The binder covers a loop-rich surface of a DUF2237 domain-containing protein, where an extended stretch near the target's N-terminus lies alongside a patch of aromatic and polar side chains. The binder is a 72-residue miniprotein.

Target sequence: MKFILLLPIFSLIMSINANDDDKNVFGNPLEVCCTEPLTGFYRNGYCSTGPSDHGRHVVCATVTQEFLDHSKAVGNDLSTRRPEYNFPGLKHGDCWCLCVLRWKAALQRGIAPPVNLAATHQRALDVVPLETLQQYDNSTGFCQNRDECPDR

Starting binder: RIRVYEVKIALTSKQVKKLFKKLQKKYPKKVYAINQTPFNPGLVHINMKEGEKLTKEELEEVKKIVLEVKNE

Modelled complex:
């Protein structure tokens, strides 16, 4: 019989981070962003977030070559595959759950990629107003890409 | 919907592979993958198959298996 020296001080903390209550920017249930590539902080296809997601990977965007090139130039290389991060490397037209601050920075440079609002987590609104996100909406509207957004 | 159980523990790559083999053997219809996020060292994510979740009893067993792997 082995005695387990149980020091309860450093106990294993386990929590559920796939949240059935995740809401999009409209307050509706969060929709899938994409599975090819498999996106999200949790790599489950959703722009879900939690306390451990310090980057707030909540904006479901369709990346453009312009956005990717800029991101690489400013030290946020999204084009190169990183197996250690389970990150596939992105190409023009891929969708991905972006850090909200990185999306905002691109917006300030006039190169923000279009977004899927139904798949964008409501926590994005902590950083960017809904009206601004709606200008980049790629759903049924005129924001399939930046050239289609009238207020760019 | 894919559930993900977040465990605050630092495991080596070898320990993550061992954990996955143990969990896949014990819960082959439930556990899909194990990921370790490089953004937060000391986090391990246990990804479930679509629609699957662990019962309370299974969660306690998984915690024990994780600690066994950490201490080996």
């Amino acid at each position: 019989m082995k005695f387990i020296l149980l020091l309860p001080i450093f106990s294993l903390i386990m929590s559920i981070n796939a949240n059935d209550d995740d809401k999009n920017v409209f307050g509706n249930p969060l929709e899938v962003c994409c599975t090819e590539p498999l996106t999200g902080f949790y790599r489950n296809g959703y722009c879900s977030t939690g306390p451990s997601d310090h980057g707030r990977h909540v904006v479901c965007a369709t990346v453009t070559q312009e956005f990717l090139d800029h991101s690489k130039a400013v030290g946020n290389d999204l084009s190169t595959r990183r197996p250690e991060y389970n990150f596939p490397g992105l190409k023009h037209g891929d969708c991905w759950c972006l850090c909200v601050l990185r999306w905002k920075a691109a917006l300030q440079r006039g190169i923000a990629p279009p977004v899927n609002l139904a798949a964008t987590h409501q926590r994005a609104l902590d950083v960017v107003p809904l009206e601004t996100l709606q200008q980049y909406d790629n759903s049924t509207g005129f924001c399939q890409n930046r050239d289609e957004c009238p207020d760019r | 919907r894919i559930r993900v159980y977040e465990v605050k523990i630092a495991l080596t790559s070898k320990q993550v592979k061992k954990l996955f083999k143990k969990l896949q053997k014990k819960y082959p219809k439930k556990v899909y993958a194990i990921n370790q996020t490089p953004f937060n060292p000391g986090l391990v994510h246990i990804n479930m198959k679509e629609g699957e979740k662990l019962t309370k009893e299974e969660l306690e067993e998984v915690k024990k298996i994780v600690l066994e792997v950490k201490n080996e």

Every structure and outcome here is computed, and none has been measured at the bench. Swaps are always made in the binder.

What happens with Pro38Met, at a loop proline that rests against target Tyr85? The predicted effect is positive, and this becomes the running best. Methionine keeps that contact and also reaches target Phe87, probably because its long, flexible side chain can fit against both rings.

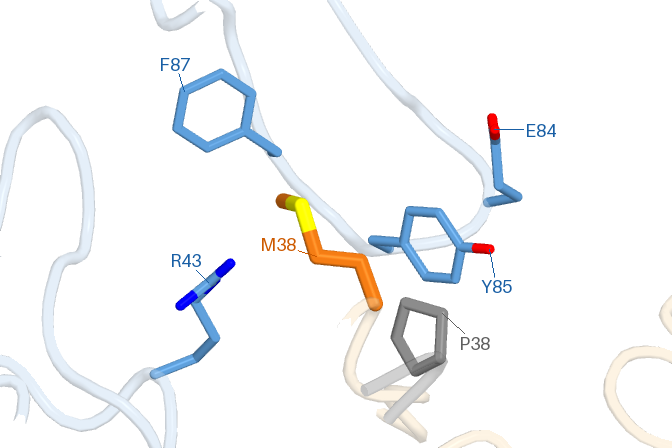
Pro38Met near target Tyr85 and Phe87, with the old side chain gray, the new one orange and target residues blue. Throughout, dashed lines are the polar contacts of just the one model drawn; the text goes by what most predictions agree on, which may be fewer bonds.

In the first strand, Val4 sits against target Tyr42, so how does Val4Leu fare? Predicted affinity falls sharply. The complex cannot be modelled reliably, but leucine may be too long here, and it favors strands less than valine does.

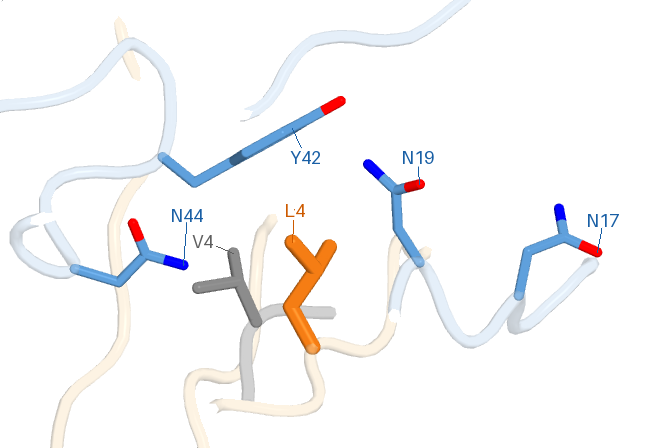
Val4Leu beside target Asn17, Asn19, Tyr42 and Asn44.

What does Asn35Leu do to a second-strand residue that contacts target Arg43 and hydrogen-bonds to target Asn86? The variant is a poorer predicted binder, with an uncertain placement. Leucine is similar in size but cannot make that hydrogen bond, which may explain the loss.

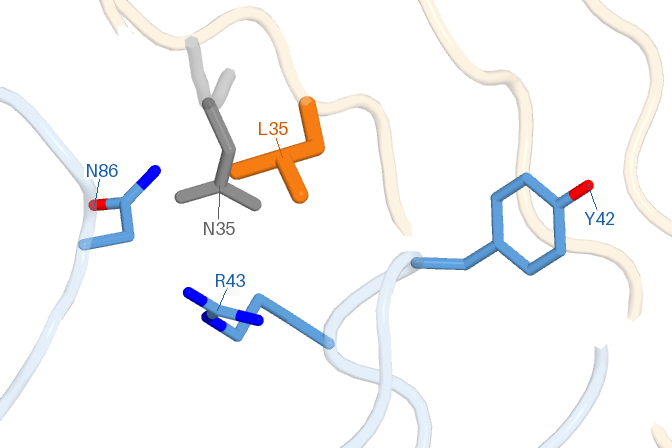
Asn35Leu with target Tyr42, Arg43 and Asn86.

And if the same asparagine gives way to a small polar residue, in Asn35Ser? The swap is expected to reduce affinity. The binder shifts, and serine only grazes target Tyr42. Both replacements lose ground, suggesting that this position benefits from asparagine's reach and polarity together.

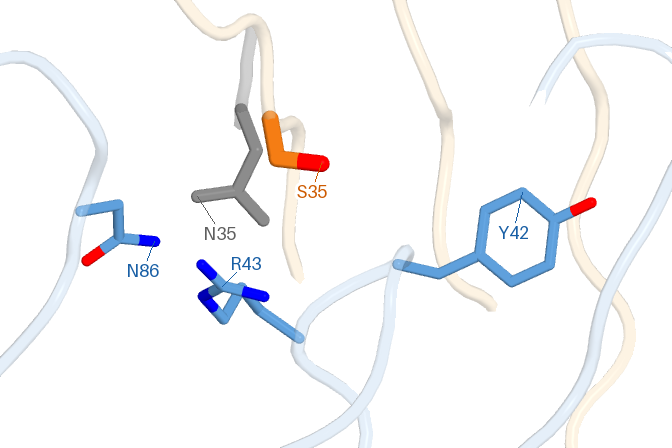
Asn35Ser with target Tyr42, Arg43 and Asn86.

How does Tyr5Gln affect the first strand, where the tyrosine lies against target Met14? It is predicted to destabilize the complex. No dependable binding mode emerges, though a polar amide is plausibly a poor partner for methionine.

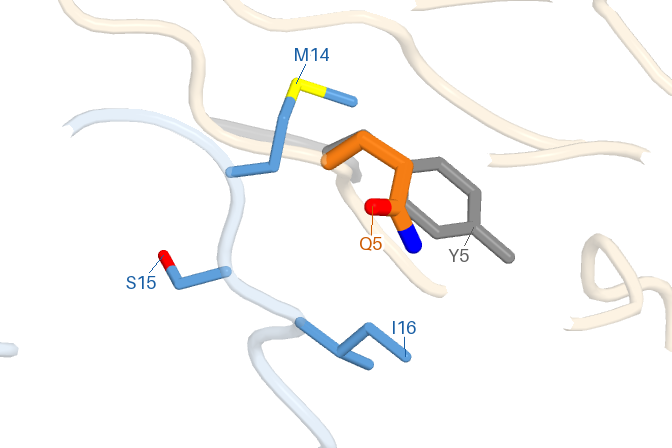
Tyr5Gln beside target Met14, Ser15 and Ile16.

What about Tyr5Leu at that same contact? Predicted affinity is essentially unchanged, and the running best keeps tyrosine. Leucine still meets target Met14, so the position seems to need a nonpolar surface more than an aromatic ring.

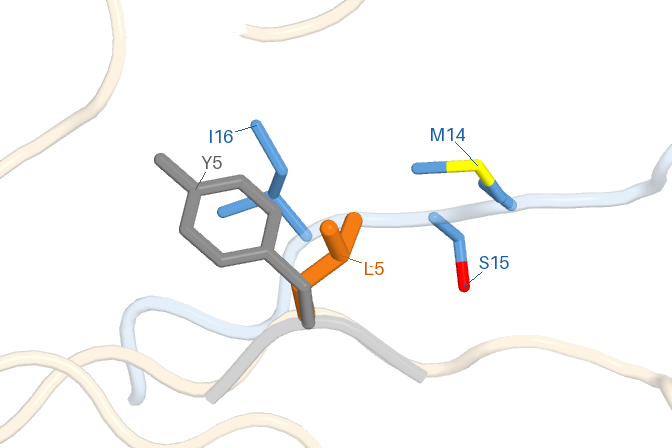
Tyr5Leu beside target Met14, Ser15 and Ile16.

Asn47, in the third strand, hydrogen-bonds to the backbone of target Tyr42 and Arg43, while Lys63, in the second helix, touches target Met14; what follows from Asn47Glu/Lys63Pro? The predicted effect is strongly negative, leaving no trustworthy arrangement. Glutamate lacks asparagine's hydrogen-bond donor and proline can break a helix, so either could be responsible.

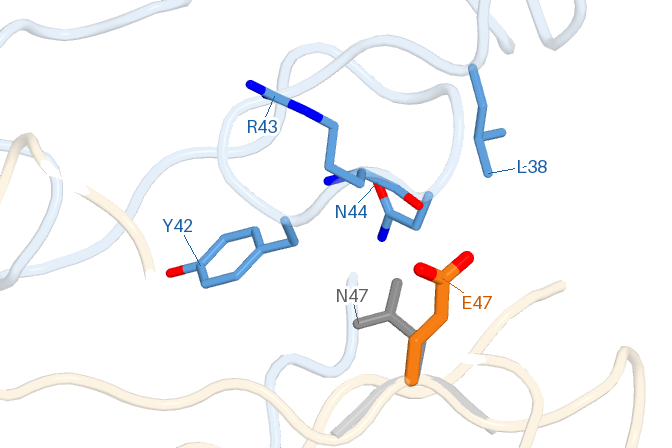
Asn47Glu near target Tyr42 and Arg43, with the variant laid onto the earlier design's pose.

Where does Asn40Ser/Lys63Tyr lead, changing that lysine and a loop asparagine that brushes target Ser52 and His54? The predicted effect is neutral, and neither swap is kept. Serine hydrogen-bonds to the backbone of target Ser52, while tyrosine trades target Met14 for Leu12 and Ile13. The new contacts may simply balance the old.

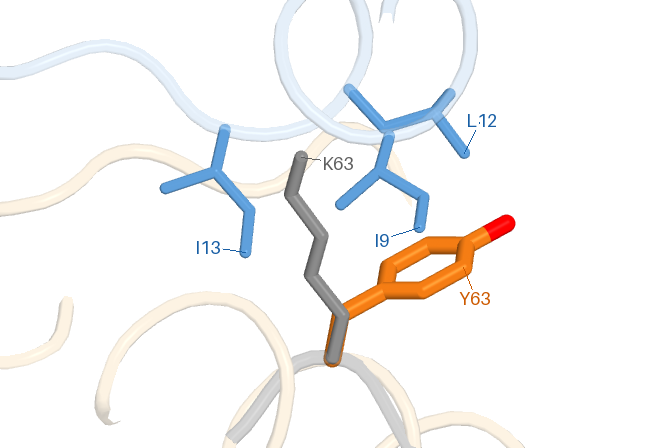
Lys63Tyr near target Leu12 and Ile13, with the old binder laid onto the new pose.

What comes of Thr37Asn, at a loop threonine nestled against target Phe41? Predicted affinity rises sharply, and the swap joins the running best. Asparagine itself only skims target Phe41 and Tyr85, which explains little. Nearby, however, the backbone of binder Ile34 bonds to target Asn86, binder Gln36 meets target Tyr85, and binder Met38 reaches target Arg82. Asparagine may let the loop settle differently, although binder Phe39 loses its packing against target His57.

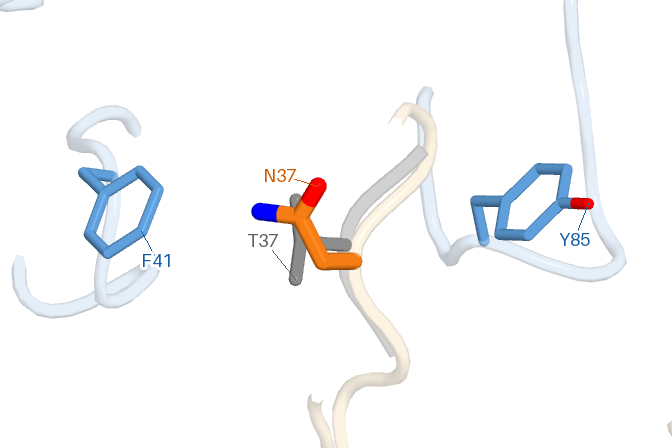
Thr37Asn with target Phe41 and Tyr85.

Glu6 pairs its backbone with target Ser15 and hydrogen-bonds to target Ser52, whereas Leu67 in the second helix has no consistent partner; how does Glu6Tyr/Leu67Val turn out? It is a much poorer predicted binder, with no reliable placement. A bulky ring might disrupt the polar contact and valine might weaken the helix, but this round cannot separate the two.

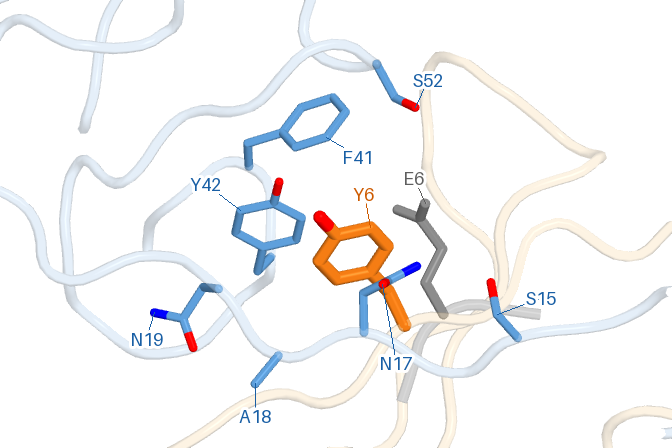
Glu6Tyr near target Ser15, Phe41, Tyr42 and Ser52.

What is the effect of Gln36Ala/Phe39Tyr, where the second-strand glutamine leans on target Tyr85 and the loop phenylalanine makes slight contact with target His57? The pair is predicted to stabilize the complex and is carried forward. Alanine still touches target Tyr85. Tyrosine lies against target Phe41 and His57 and hydrogen-bonds to target Trp96, while binder Asn37 gains a bond to the backbone of target Phe41. These gains may outweigh the bonds that binder Ile34 and Asn35 lose to target Asn86, though neither swap is tested alone.

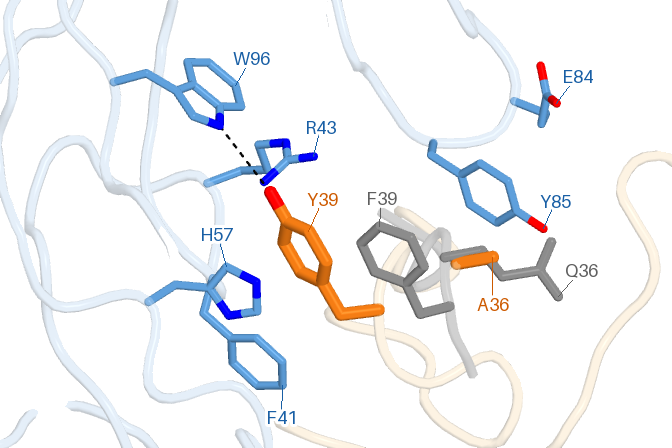
Gln36Ala/Phe39Tyr among target Phe41, His57, Tyr85 and Trp96.

How does the design respond to Ile2Met/Ser13Pro/Asn40Val? Beforehand, Ile2 in the opening loop grazes target Asn17 and Asn44, Ser13 in the first helix grazes target Glu84, and Asn40 bonds to the backbone of target Ser52. The combination is expected to enhance affinity and becomes the running best. Methionine settles against target Asn44, proline against target Glu84, and valine against target Phe41. Closer packing probably repays the lost hydrogen bond, but the credit belongs to the group.

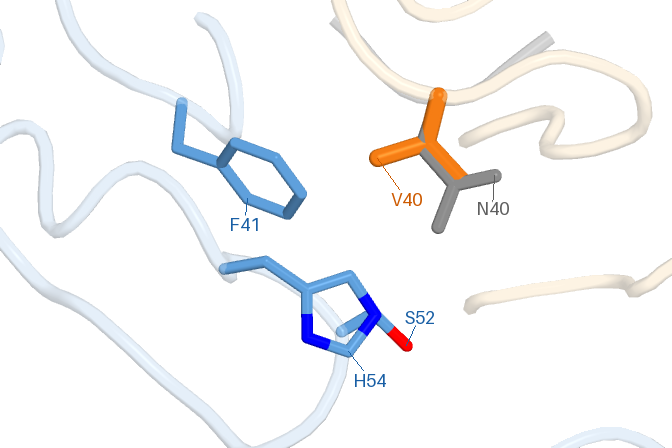
Asn40Val with target Phe41, Ser52 and His54.

Ala36 now rests on target Tyr85, so what does Ala36Pro bring? Predicted affinity falls steeply. Proline keeps the local contact, yet binder Val66 and Leu67 both part from target Leu12. Its rigid ring and missing backbone NH may distort the strand, with consequences across the interface.

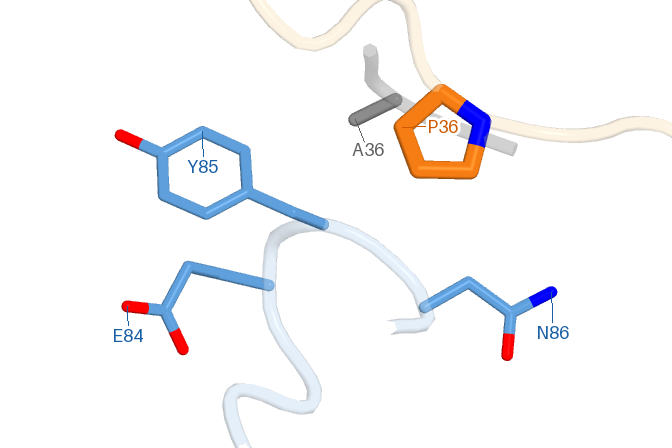
Ala36Pro beside target Glu84, Tyr85 and Asn86.

What results from Lys8Gly/Leu67Tyr, when the first-strand lysine lightly touches target Leu12, Ile13 and Ser52, and the leucine now contacts target Phe10 and Leu12? Predicted affinity holds about level, and the running best stands. Glycine pairs its backbone with target Leu12, which tyrosine also touches. Binder Val4 switches its backbone partner from target Asn17 to Ile16, suggesting a rearranged pairing with no net benefit.

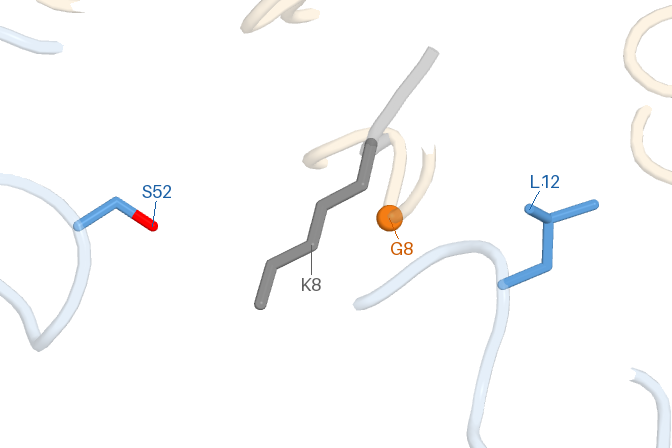
Lys8Gly near target Leu12 and Ser52.

How does Glu6Ser/Ile46Arg compare, replacing the glutamate bonded to target Ser15 and Ser52 and a third-strand isoleucine at the fringe of target Met14? It is predicted to destabilize the complex severely, and the structure is uncertain. Serine may be too short to reach target Ser52, or arginine may upset the binder's own packing. Both rounds that replace Glu6 do badly, but each includes another swap.

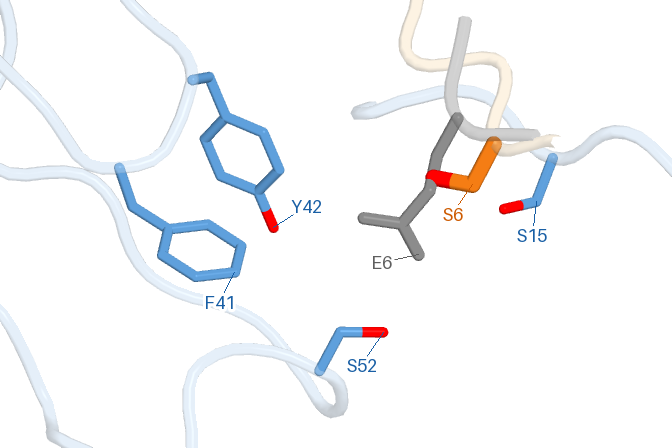
Glu6Ser near target Ser15 and Ser52, with the variant laid onto the earlier design's pose.

What does Val7Phe change, at a first-strand valine touching target Leu12 and Met14? Predicted affinity barely moves, and valine stays. The ring meets target Ile13 instead, while binder Val62 and Lys63 lose target Met14 and binder Val66 loses target Leu12. The extra bulk seems to redistribute the packing without improving it.

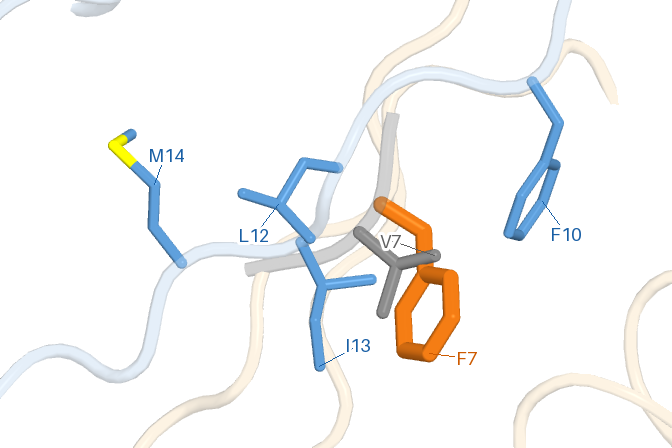
Val7Phe among target Phe10, Leu12, Ile13 and Met14.

The best design overall carries Ile2Met/Ser13Pro/Gln36Ala/Thr37Asn/Pro38Met/Phe39Tyr/Asn40Val. It is a far better predicted binder than the start, and its interface is modelled with confidence.

Final binder: RMRVYEVKIALTPKQVKKLFKKLQKKYPKKVYAINANMYVPGLVHINMKEGEKLTKEELEEVKKIVLEVKNE

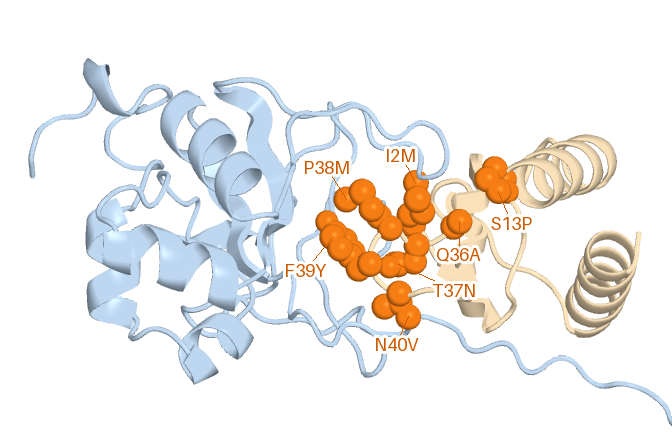
The final complex, with the target pale blue, the binder pale orange and side chains that differ from the start as orange spheres.

The predictions favor a binder that holds two parts of this target. Along the extended stretch, binder Val4 and Glu6 pair their backbones with target Asn17 and Ser15, while Val7 and the second helix offer nonpolar surfaces to target Leu12 and Met14. Binder position 4 prefers compact valine, position 5 accepts tyrosine or leucine, and Glu6 is safest retained for its bond to target Ser52.

At the aromatic patch, the modelled gains come with asparagine at binder position 37, methionine at 38 against target Tyr85 and Phe87, and, as parts of combined swaps, tyrosine at 39 reaching target Trp96 and valine at 40 against target Phe41. Binder Asn35 and Asn47 supply amides for target Asn86 and the backbone of target Tyr42 and Arg43. The predictions argue against leucine at binder position 4, glutamine at 5, leucine or serine at 35, and proline at 36. They also advise caution with the paired swaps that replace Glu6, or that combine glutamate at 47 with proline in the second helix.